Scientist: A lysine in one loop of the target meets both chains of this antibody Fv. The target is a DUF7253 domain-containing protein, possibly just one domain of it.

Target: MARFYGIVGFGNTVEVRPGVMEDVIVEKPYYGDVLRPARSFEQGEKVISDVTASNRISVVADDYANENVFAIRFVEWKGVLWSVSNVEEQRPRLIFRLGEVYNGPRAPAPDSGDE

Starting design: VH: QVQLQQSGPGLVKPSGTLSLTCAVSGASIEDSLSLSWVRQSPGRGLEWIGGILLLELIFYSPSLKSRVTMSVDQPKNQFSLHLTSVTAADTAVYYCAREDNDGQYWGQGTLVTVSS VL: DIQLTQSPSSLSVSVGDRVTITCRASQAIRFFLAWYQQKPGKAPKLLLYAASRLESGVPSRFSGSGSGTDFTLTISSLQPEDFATYYCQHDSLVSFFGGGTKVEIK

Structure prediction before any mutation:
């Protein structure tokens, strides 16, 4: 059972009008696992707070993710969008290394009403 | 098998400090995705107190953040809760919890009573 | 702060009944919602996370649905061991619990 379930954002350049290109975000949900980076530090009862998450997320990739791996902009984890600093392929998984908080564009919010 | 064992006094005087410790066995605390404290009282139900993510990021409940401190003692494989300036409203059963990729684990619970 | 309102606060049901419990968030929280079961004298037990994903070892009669503000936990056919109190939780960097729903076997 996977512990990760979240949105992955892909940024693609599309032509919205003849001669006009825009960077459009596509968001899709994925499941997988949260991977902790190897981190060694010695401290008593203190935890060093950091706004950068340096863990990795392993997702079960679909065809879209595999075809658009270089367009990945962010991974949603714990209600925060994190930039992706590195991507590693380990079939059937993609491994994303999280970085700083992502403050770039998002896809429009989907409708939250009944369908 | 991973187990969480709580310790700490069950009686605290008003205006004092509540202090609890959670000892982790069967796994390294370094492998935790989250470490948290939750309390439960008849008047408030379950209440999340705070959490430590990846041994790096600490977040506290907005309602308690001025009075709460959490800490980790990695050599002892333990994490702790301190709540200052307690009142009768802080009387509750306190639970520690750990999440890793294999599951979620809870301590046995500690009833802490705030009474003179 | 997120307020989570559960309903009903309690219900009496028979073995085999379909049980539905609702949780409403004071603002949109997408799918960052978990469901817990708690029996008297025990710590809470995680049932579902991300609104609808079943925790390992949890029976398939438990299911969850919803996104945004309105969420449900469903037990398709209540078993004797399902007598418990159920809580929803907004599971993010900062977390909040609902008030609970006590499920009593008639």
């Amino acid at each position: 059972m996977a512990r990760f379930y979240g949105i992955v954002g892909f940024g693609n350049t599309v032509e919205v009008r003849p001669g006009v290109m825009e960077d459009v975000i596509v968001e899709k949900p994925y499941y997988g696992d949260v991977l902790r980076p190897a981190r060694s530090f010695e401290q008593g009862e203190k935890v060093i707070s950091d706004v950068t998450a340096s863990n990795r997320i392993s997702v079960v990739a679909d065809d879209y993710a595999n075809e658009n791996v270089f367009a990945i902009r962010f991974v949603e984890w714990k209600g925060v969008l994190w930039s992706v600093s590195n991507v590693e392929e380990q079939r059937p998984r993609l491994i994303f290394r999280l970085g700083e908080v992502y403050n770039g564009p998002r896809a429009p919010a989907p409708d939250s009403g009944d369908e | 098998q991973v187990q969480l064992q709580q310790s700490g006094p069950g009686l605290v005087k008003p205006s004092g400090t509540l202090s609890l410790t959670c000892a982790v066995s069967g796994a390294s605390i370094e492998d935790s995705l989250s470490l948290s404290w939750v309390r439960q009282s008849p008047g408030r139900g379950l209440e999340w107190i705070g959490g430590i993510l990846l041994l790096e990021l600490i977040f506290y409940s907005p309602s308690l953040k001025s009075r709460v401190t959490m800490s980790v003692d990695q050599p002892k494989n333990q994490f702790s809760l301190h709540l200052t300036s307690v009142t009768a409203a802080d009387t509750a059963v306190y639970y520690c919890a750990r999440e890793d990729n294999d599951g979620q684990y809870w301590g046995q619970g500690t009833l802490v009573t705030v009474s003179s | 702060d997120i307020q989570l309102t559960q309903s009903p606060s309690s219900l009496s049901v028979s073995v085999g009944d379909r049980v539905t419990i609702t949780c409403r968030a004071s603002q949109a929280i997408r799918f960052f919602l978990a469901w817990y079961q708690q029996k008297p004298g025990k710590a809470p037990k995680l049932l579902l996370y991300a609104a609808s994903r079943l925790e390992s070892g949890v029976p398939s009669r438990f299911s969850g649905s919803g996104s945004g503000t309105d969420f449900t936990l469903t037990i398709s056919s209540l078993q004797p061991e399902d007598f418990a109190t159920y809580y929803c939780q907004h599971d993010s960097l900062v977390s909040f619990f609902g008030g609970g729903t006590k499920v009593e076997i008639k």

What surrounds that lysine?

Colleague: Heavy L53 and light L93 lie against it, and light D91 pairs with its charge. It is K78, numbering sequentially along each chain; residues without a heavy or light label are the target's. Every structure and outcome here comes from computation, with nothing measured.

Scientist: Might the heavy L55R variant be expected to bind more poorly?

Colleague: No, binding should be similar. The CDR-H2 leucine only grazes R36 and F41. Arginine rests against P37 and F41 and hydrogen-bonds to the R39 backbone, without apparent benefit, so leucine stays.

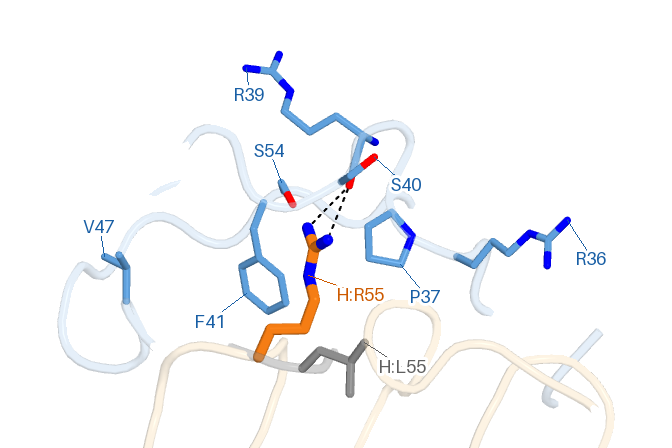
Heavy L55R near P37, R39 and F41, with the old side chain gray, the new one orange and target residues blue. Here and below, any dashes link polar atoms that lie close in one sampled model; the text goes by what most predictions agree on, which may be fewer bonds.

Scientist: Is heavy L55M an upgrade?

Colleague: More of a sidegrade, by prediction. Methionine just brushes F41 and E42, suggesting a tolerant, peripheral position. The start remains the working design.

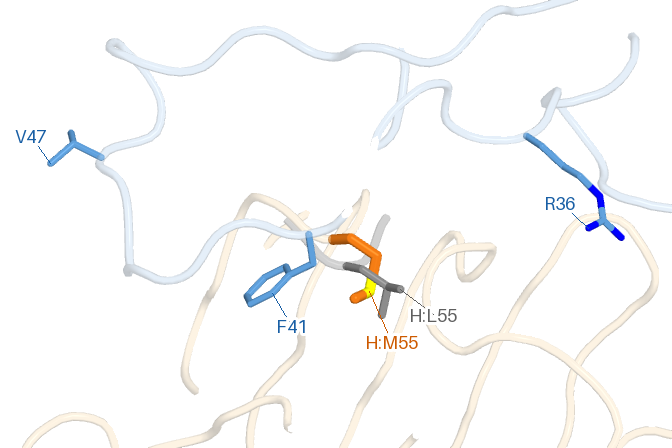
Heavy L55M near R36 and F41.

Scientist: Tell me plainly whether heavy L33F + heavy G103N + light R30Y helps or harms binding.

Colleague: It harms predicted binding. Originally heavy L33 touches V34, heavy G103 skims R3, and light R30 forms a salt bridge with E76. Losing that charge pair could matter, but the variant has no reliable pose to explain the result.

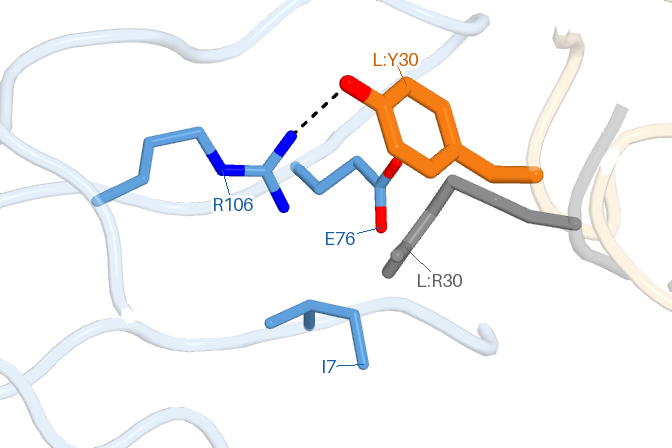
Light R30Y with I7, E76 and R106.

Scientist: Does binding get worse or better with heavy E56I + heavy N101H + heavy Q104E?

Colleague: Better, the model suggests. In CDR-H3, asparagine hydrogen-bonds to the V34 backbone; histidine instead bonds to the L35 backbone and lays its ring against A2 and V34 through R36. Heavy I56 makes only glancing contact, and heavy E104 none that lasts. The pose also shifts, bringing heavy L54 against W82, so no single swap gets credit. This becomes the working design.

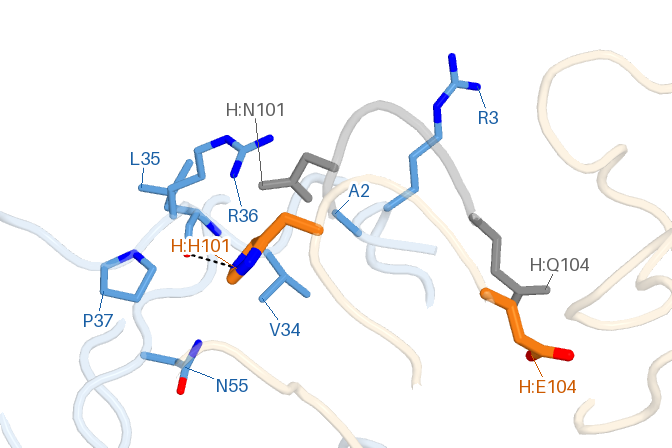
Heavy N101H + heavy Q104E with A2, R3 and V34 through R36.

Scientist: How does heavy H101Y compare with the working design in affinity?

Colleague: It is predicted to outperform it. Tyrosine still covers V34 through R36, extends to P37 and hydrogen-bonds to N55, while its backbone bonds with M1 and A2. A longer ring with a polar tip seems to suit this stretch. The swap carries forward.

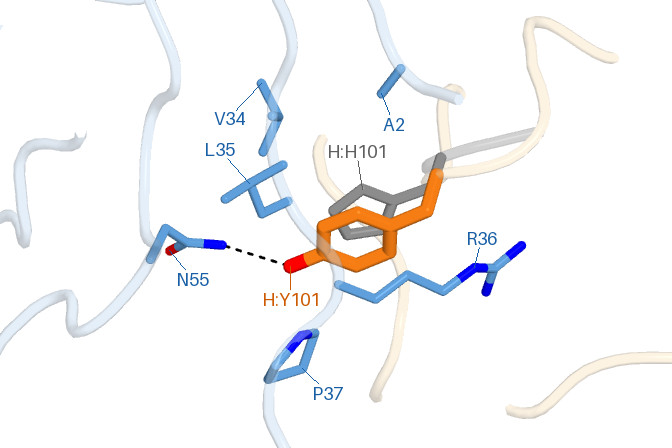
Heavy H101Y with V34 through P37 and N55.

Scientist: Assume heavy L57V + light Y49H + light L93I were introduced. Is binding predicted to drop?

Colleague: Yes, it is. Heavy V57 keeps W82 but loses V80, light I93 keeps G79 but also loses V80, and framework light H49 gives up the tyrosine's contact with R3. Shorter or differently branched side chains probably cover this surface less well.

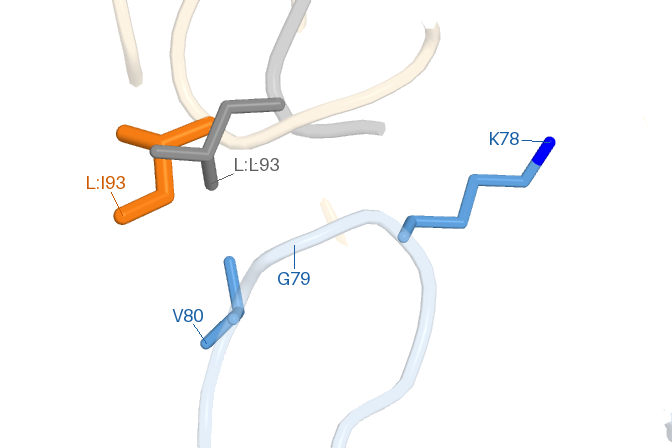
Light L93I with K78, G79 and V80.

Scientist: Might heavy E30A + heavy Y101R + light F31S be expected to bind more poorly?

Colleague: Yes, much poorer binding is expected. Heavy E30 hardly reaches K46, but heavy Y101 covers V34 through P37, and light F31 covers Y5, I7 and P29. Removing both rings is a plausible cause, though no trustworthy pose emerges.

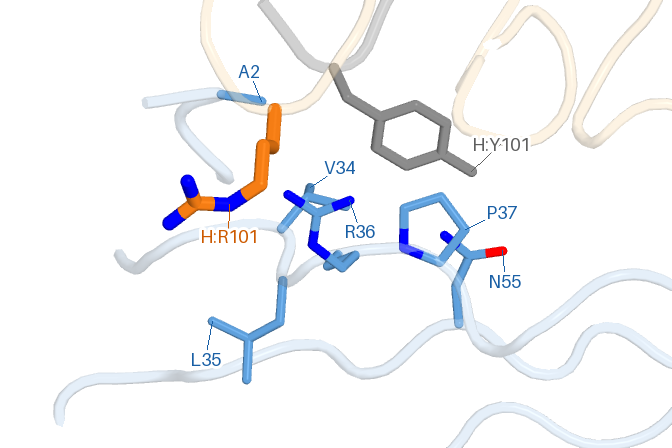
Heavy Y101R with V34 through P37 and N55.

Scientist: Is heavy L54F + heavy D102R + light R30K an upgrade?

Colleague: No, a predicted downgrade. Heavy F54 adds A53, N55 and L98 to leucine's contacts with W77 and W82. But heavy R102 forfeits aspartate's salt bridge with R36, and light K30 keeps E76 while losing E27. The pose shifts, and heavy Y101 slips off V34, L35 and P37. Those losses may outweigh the added packing.

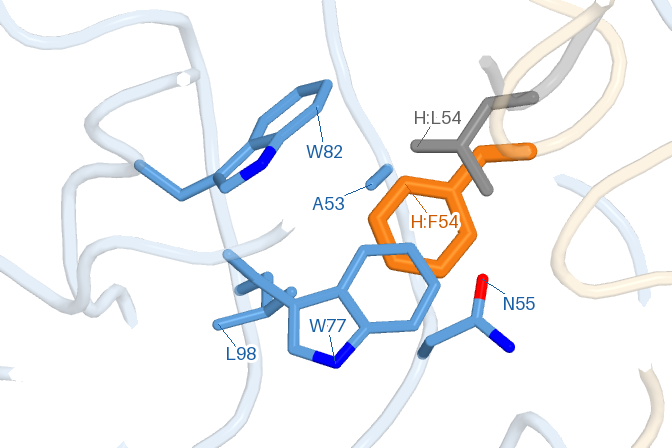
Heavy L54F with N55, W77, W82 and L98.

Scientist: Does heavy F59L + heavy Y101F + heavy D102A help or harm?

Colleague: It harms, in the model. Heavy L59 loses a faint touch on V80. Without the hydroxyl, heavy F101 lacks the N55 hydrogen bond, and it leaves P37. Heavy A102 cannot pair with R36, and heavy D31 taking over that pairing apparently doesn't compensate.

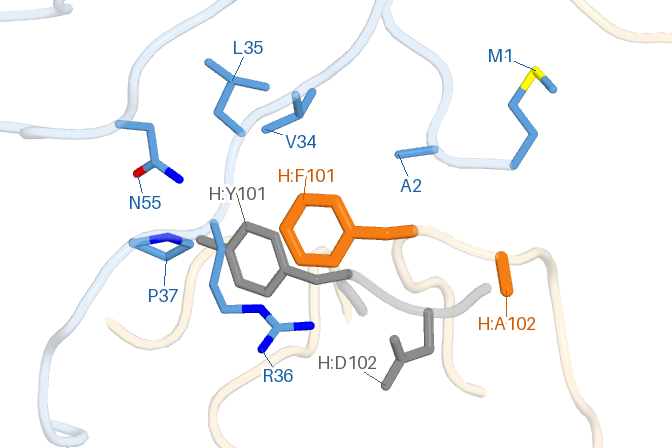
Heavy Y101F + heavy D102A with R36, P37 and N55.

Scientist: Is binding worse or better with heavy Y101F + heavy D102R + light Y49P?

Colleague: Worse, by prediction. Heavy F101 lets go of V34, L35, P37 and N55, and light P49 loses R3. Heavy R102 puts positive charge beside R36 where a salt bridge stood, which is probably unfavorable.

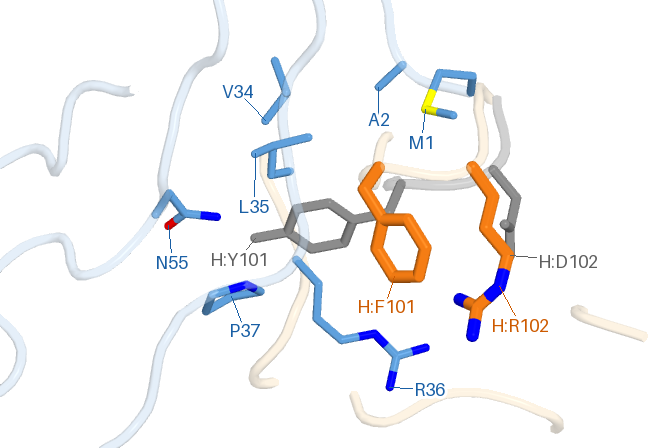
Heavy Y101F + heavy D102R with A2, R36 and N55.

Scientist: How does heavy L33F + heavy S34G + heavy Y101F compare?

Colleague: Its computed affinity falls short of the working design's. In CDR-H1, heavy F33 adds P37 to its V34 and W77 contacts, while heavy 34 stays out of contact. Heavy F101 again misses N55 and P37, and light R30 loses E27. The missing hydroxyl may contribute, but that swap never comes alone. The working design stands.

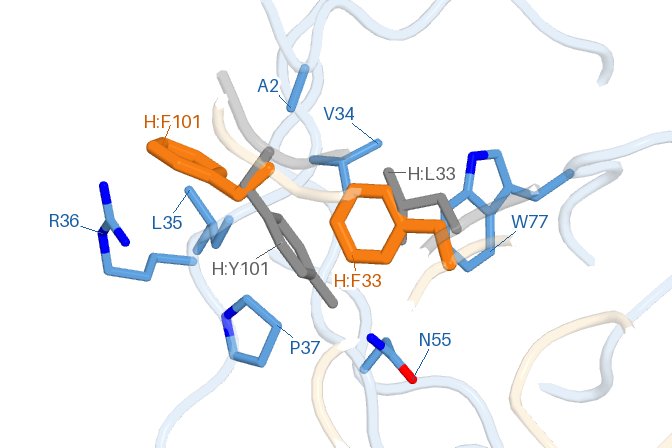
Heavy Y101F + heavy L33F with V34, P37, N55 and W77.

Scientist: With heavy L54F + light F32Y + light V94P, is binding predicted to drop?

Colleague: No, it's predicted to rise. Heavy F54 again spreads from the tryptophans to A53, N55 and L98. In CDR-L1, light Y32 keeps its ring contacts and adds hydrogen bonds to E76 and the I7 backbone, though light R30 loses E76. Light 94 has no stable contact either way, while light D91 regains its K78 salt bridge. Fuller packing and the new hydroxyl plausibly both help. All three swaps carry forward.

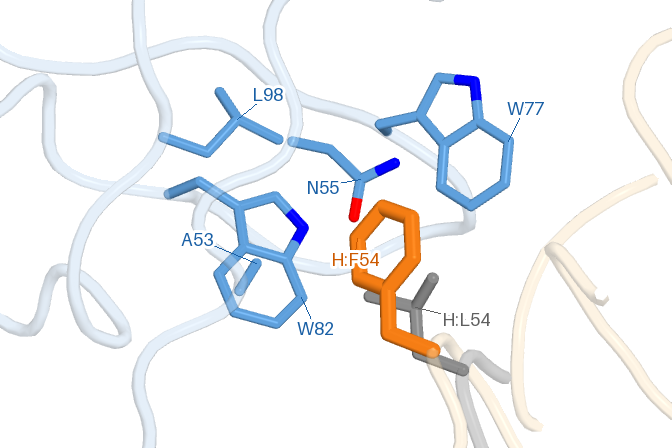
Heavy L54F with A53, N55, W77, W82 and L98.

Scientist: Might heavy L33G + heavy S34L + heavy Y101H be expected to bind more poorly?

Colleague: No, it should bind better. Heavy L34 reaches K78, which serine didn't, and may cushion the lysine's hydrocarbon stem. Yet heavy G33 abandons V34 and W77, and heavy H101 keeps only L35 and R36, losing tyrosine's hydrogen bonds. The contacts don't readily explain the gain, and the preferred ring at heavy 101 may depend on its neighbors. This is now the working design.

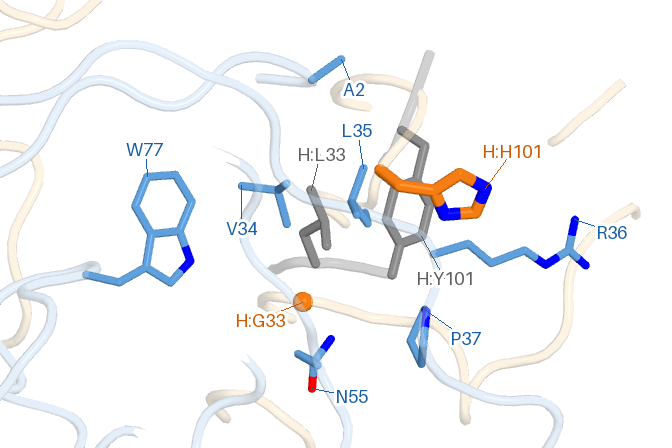
Heavy Y101H + heavy L33G with V34 through R36, N55 and W77.

Scientist: Is heavy L55G + heavy H101S + light Y32F an upgrade?

Colleague: No, a computed downgrade. Heavy 55 has no lasting contact before or after. Heavy S101 trades packing against L35 and R36 for a backbone bond to A2, and light F32 cannot hydrogen-bond to E76 or I7. Either loss could be responsible.

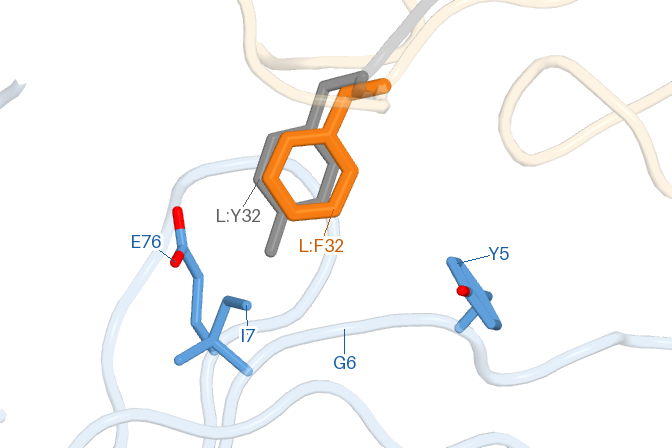
Light Y32F with G6, I7 and E76.

Scientist: Does heavy F54L + heavy H101N + light S92L help or harm?

Colleague: It harms predicted binding greatly. Heavy L54 keeps the tryptophans but loses N55 and L98. Heavy N101 bonds to the A2 and L35 backbones but leaves R36, as does heavy D31. Light L92 presses against K78 and G79, which serine only skimmed, while heavy L34 and light D91 lose K78. Crowding around the lysine may be part of the cost.

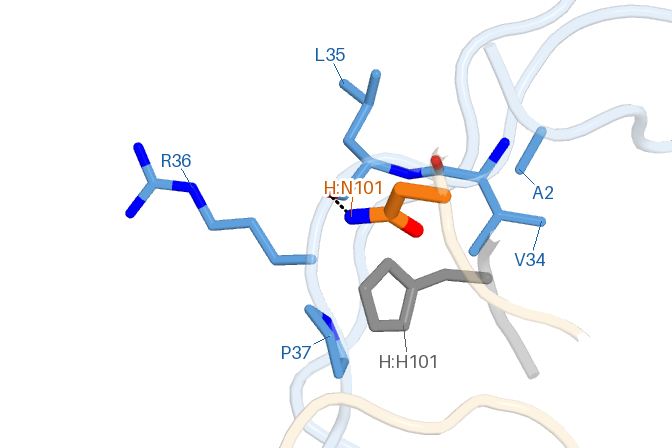
Heavy H101N with A2, L35 and R36.

Scientist: Which design comes out best overall?

Colleague: The one carrying heavy L33G + S34L + L54F + E56I + N101H + Q104E and light F32Y + V94P. Its predicted binding is far better than the start's, with a confidently modelled interface.

Final design: VH: QVQLQQSGPGLVKPSGTLSLTCAVSGASIEDSGLLSWVRQSPGRGLEWIGGILFLILIFYSPSLKSRVTMSVDQPKNQFSLHLTSVTAADTAVYYCAREDHDGEYWGQGTLVTVSS VL: DIQLTQSPSSLSVSVGDRVTITCRASQAIRFYLAWYQQKPGKAPKLLLYAASRLESGVPSRFSGSGSGTDFTLTISSLQPEDFATYYCQHDSLPSFFGGGTKVEIK

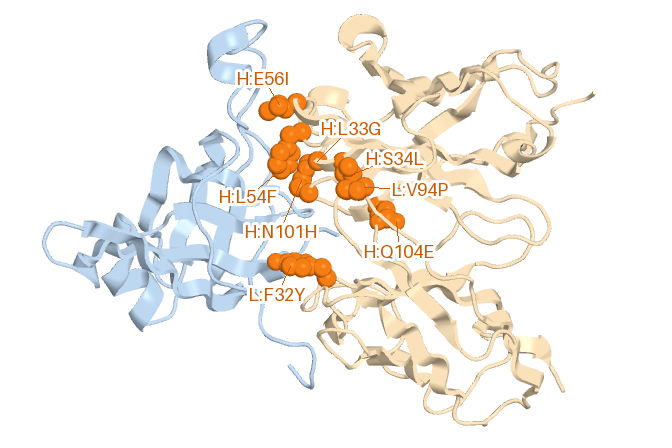
The final complex, with the target pale blue, the binder pale orange and side chains that differ from the start as orange spheres.

Scientist: So what does this target want?

Colleague: The predictions favor acids at heavy 99 and light 91 pairing with K78, flanked by leucines at heavy 34, heavy 53 and light 93. They favor hydrophobic cover over W77, V80 and W82, from phenylalanine at heavy 54 and leucine at heavy 57. Heavy 101 suits a polar ring, histidine or tyrosine, against L35 and R36, with a nearby acid pairing with R36. On the light chain, they favor F31 over Y5 and I7, Y32 bonding to E76, R30 near E27, and Y49 against R3. Heavy 55 looks tolerant.

They lean against positive charge beside R36, removing those rings, thinning the cover on V80, and bulk at light 92. Most of these preferences come from combined swaps, so each remains an inference.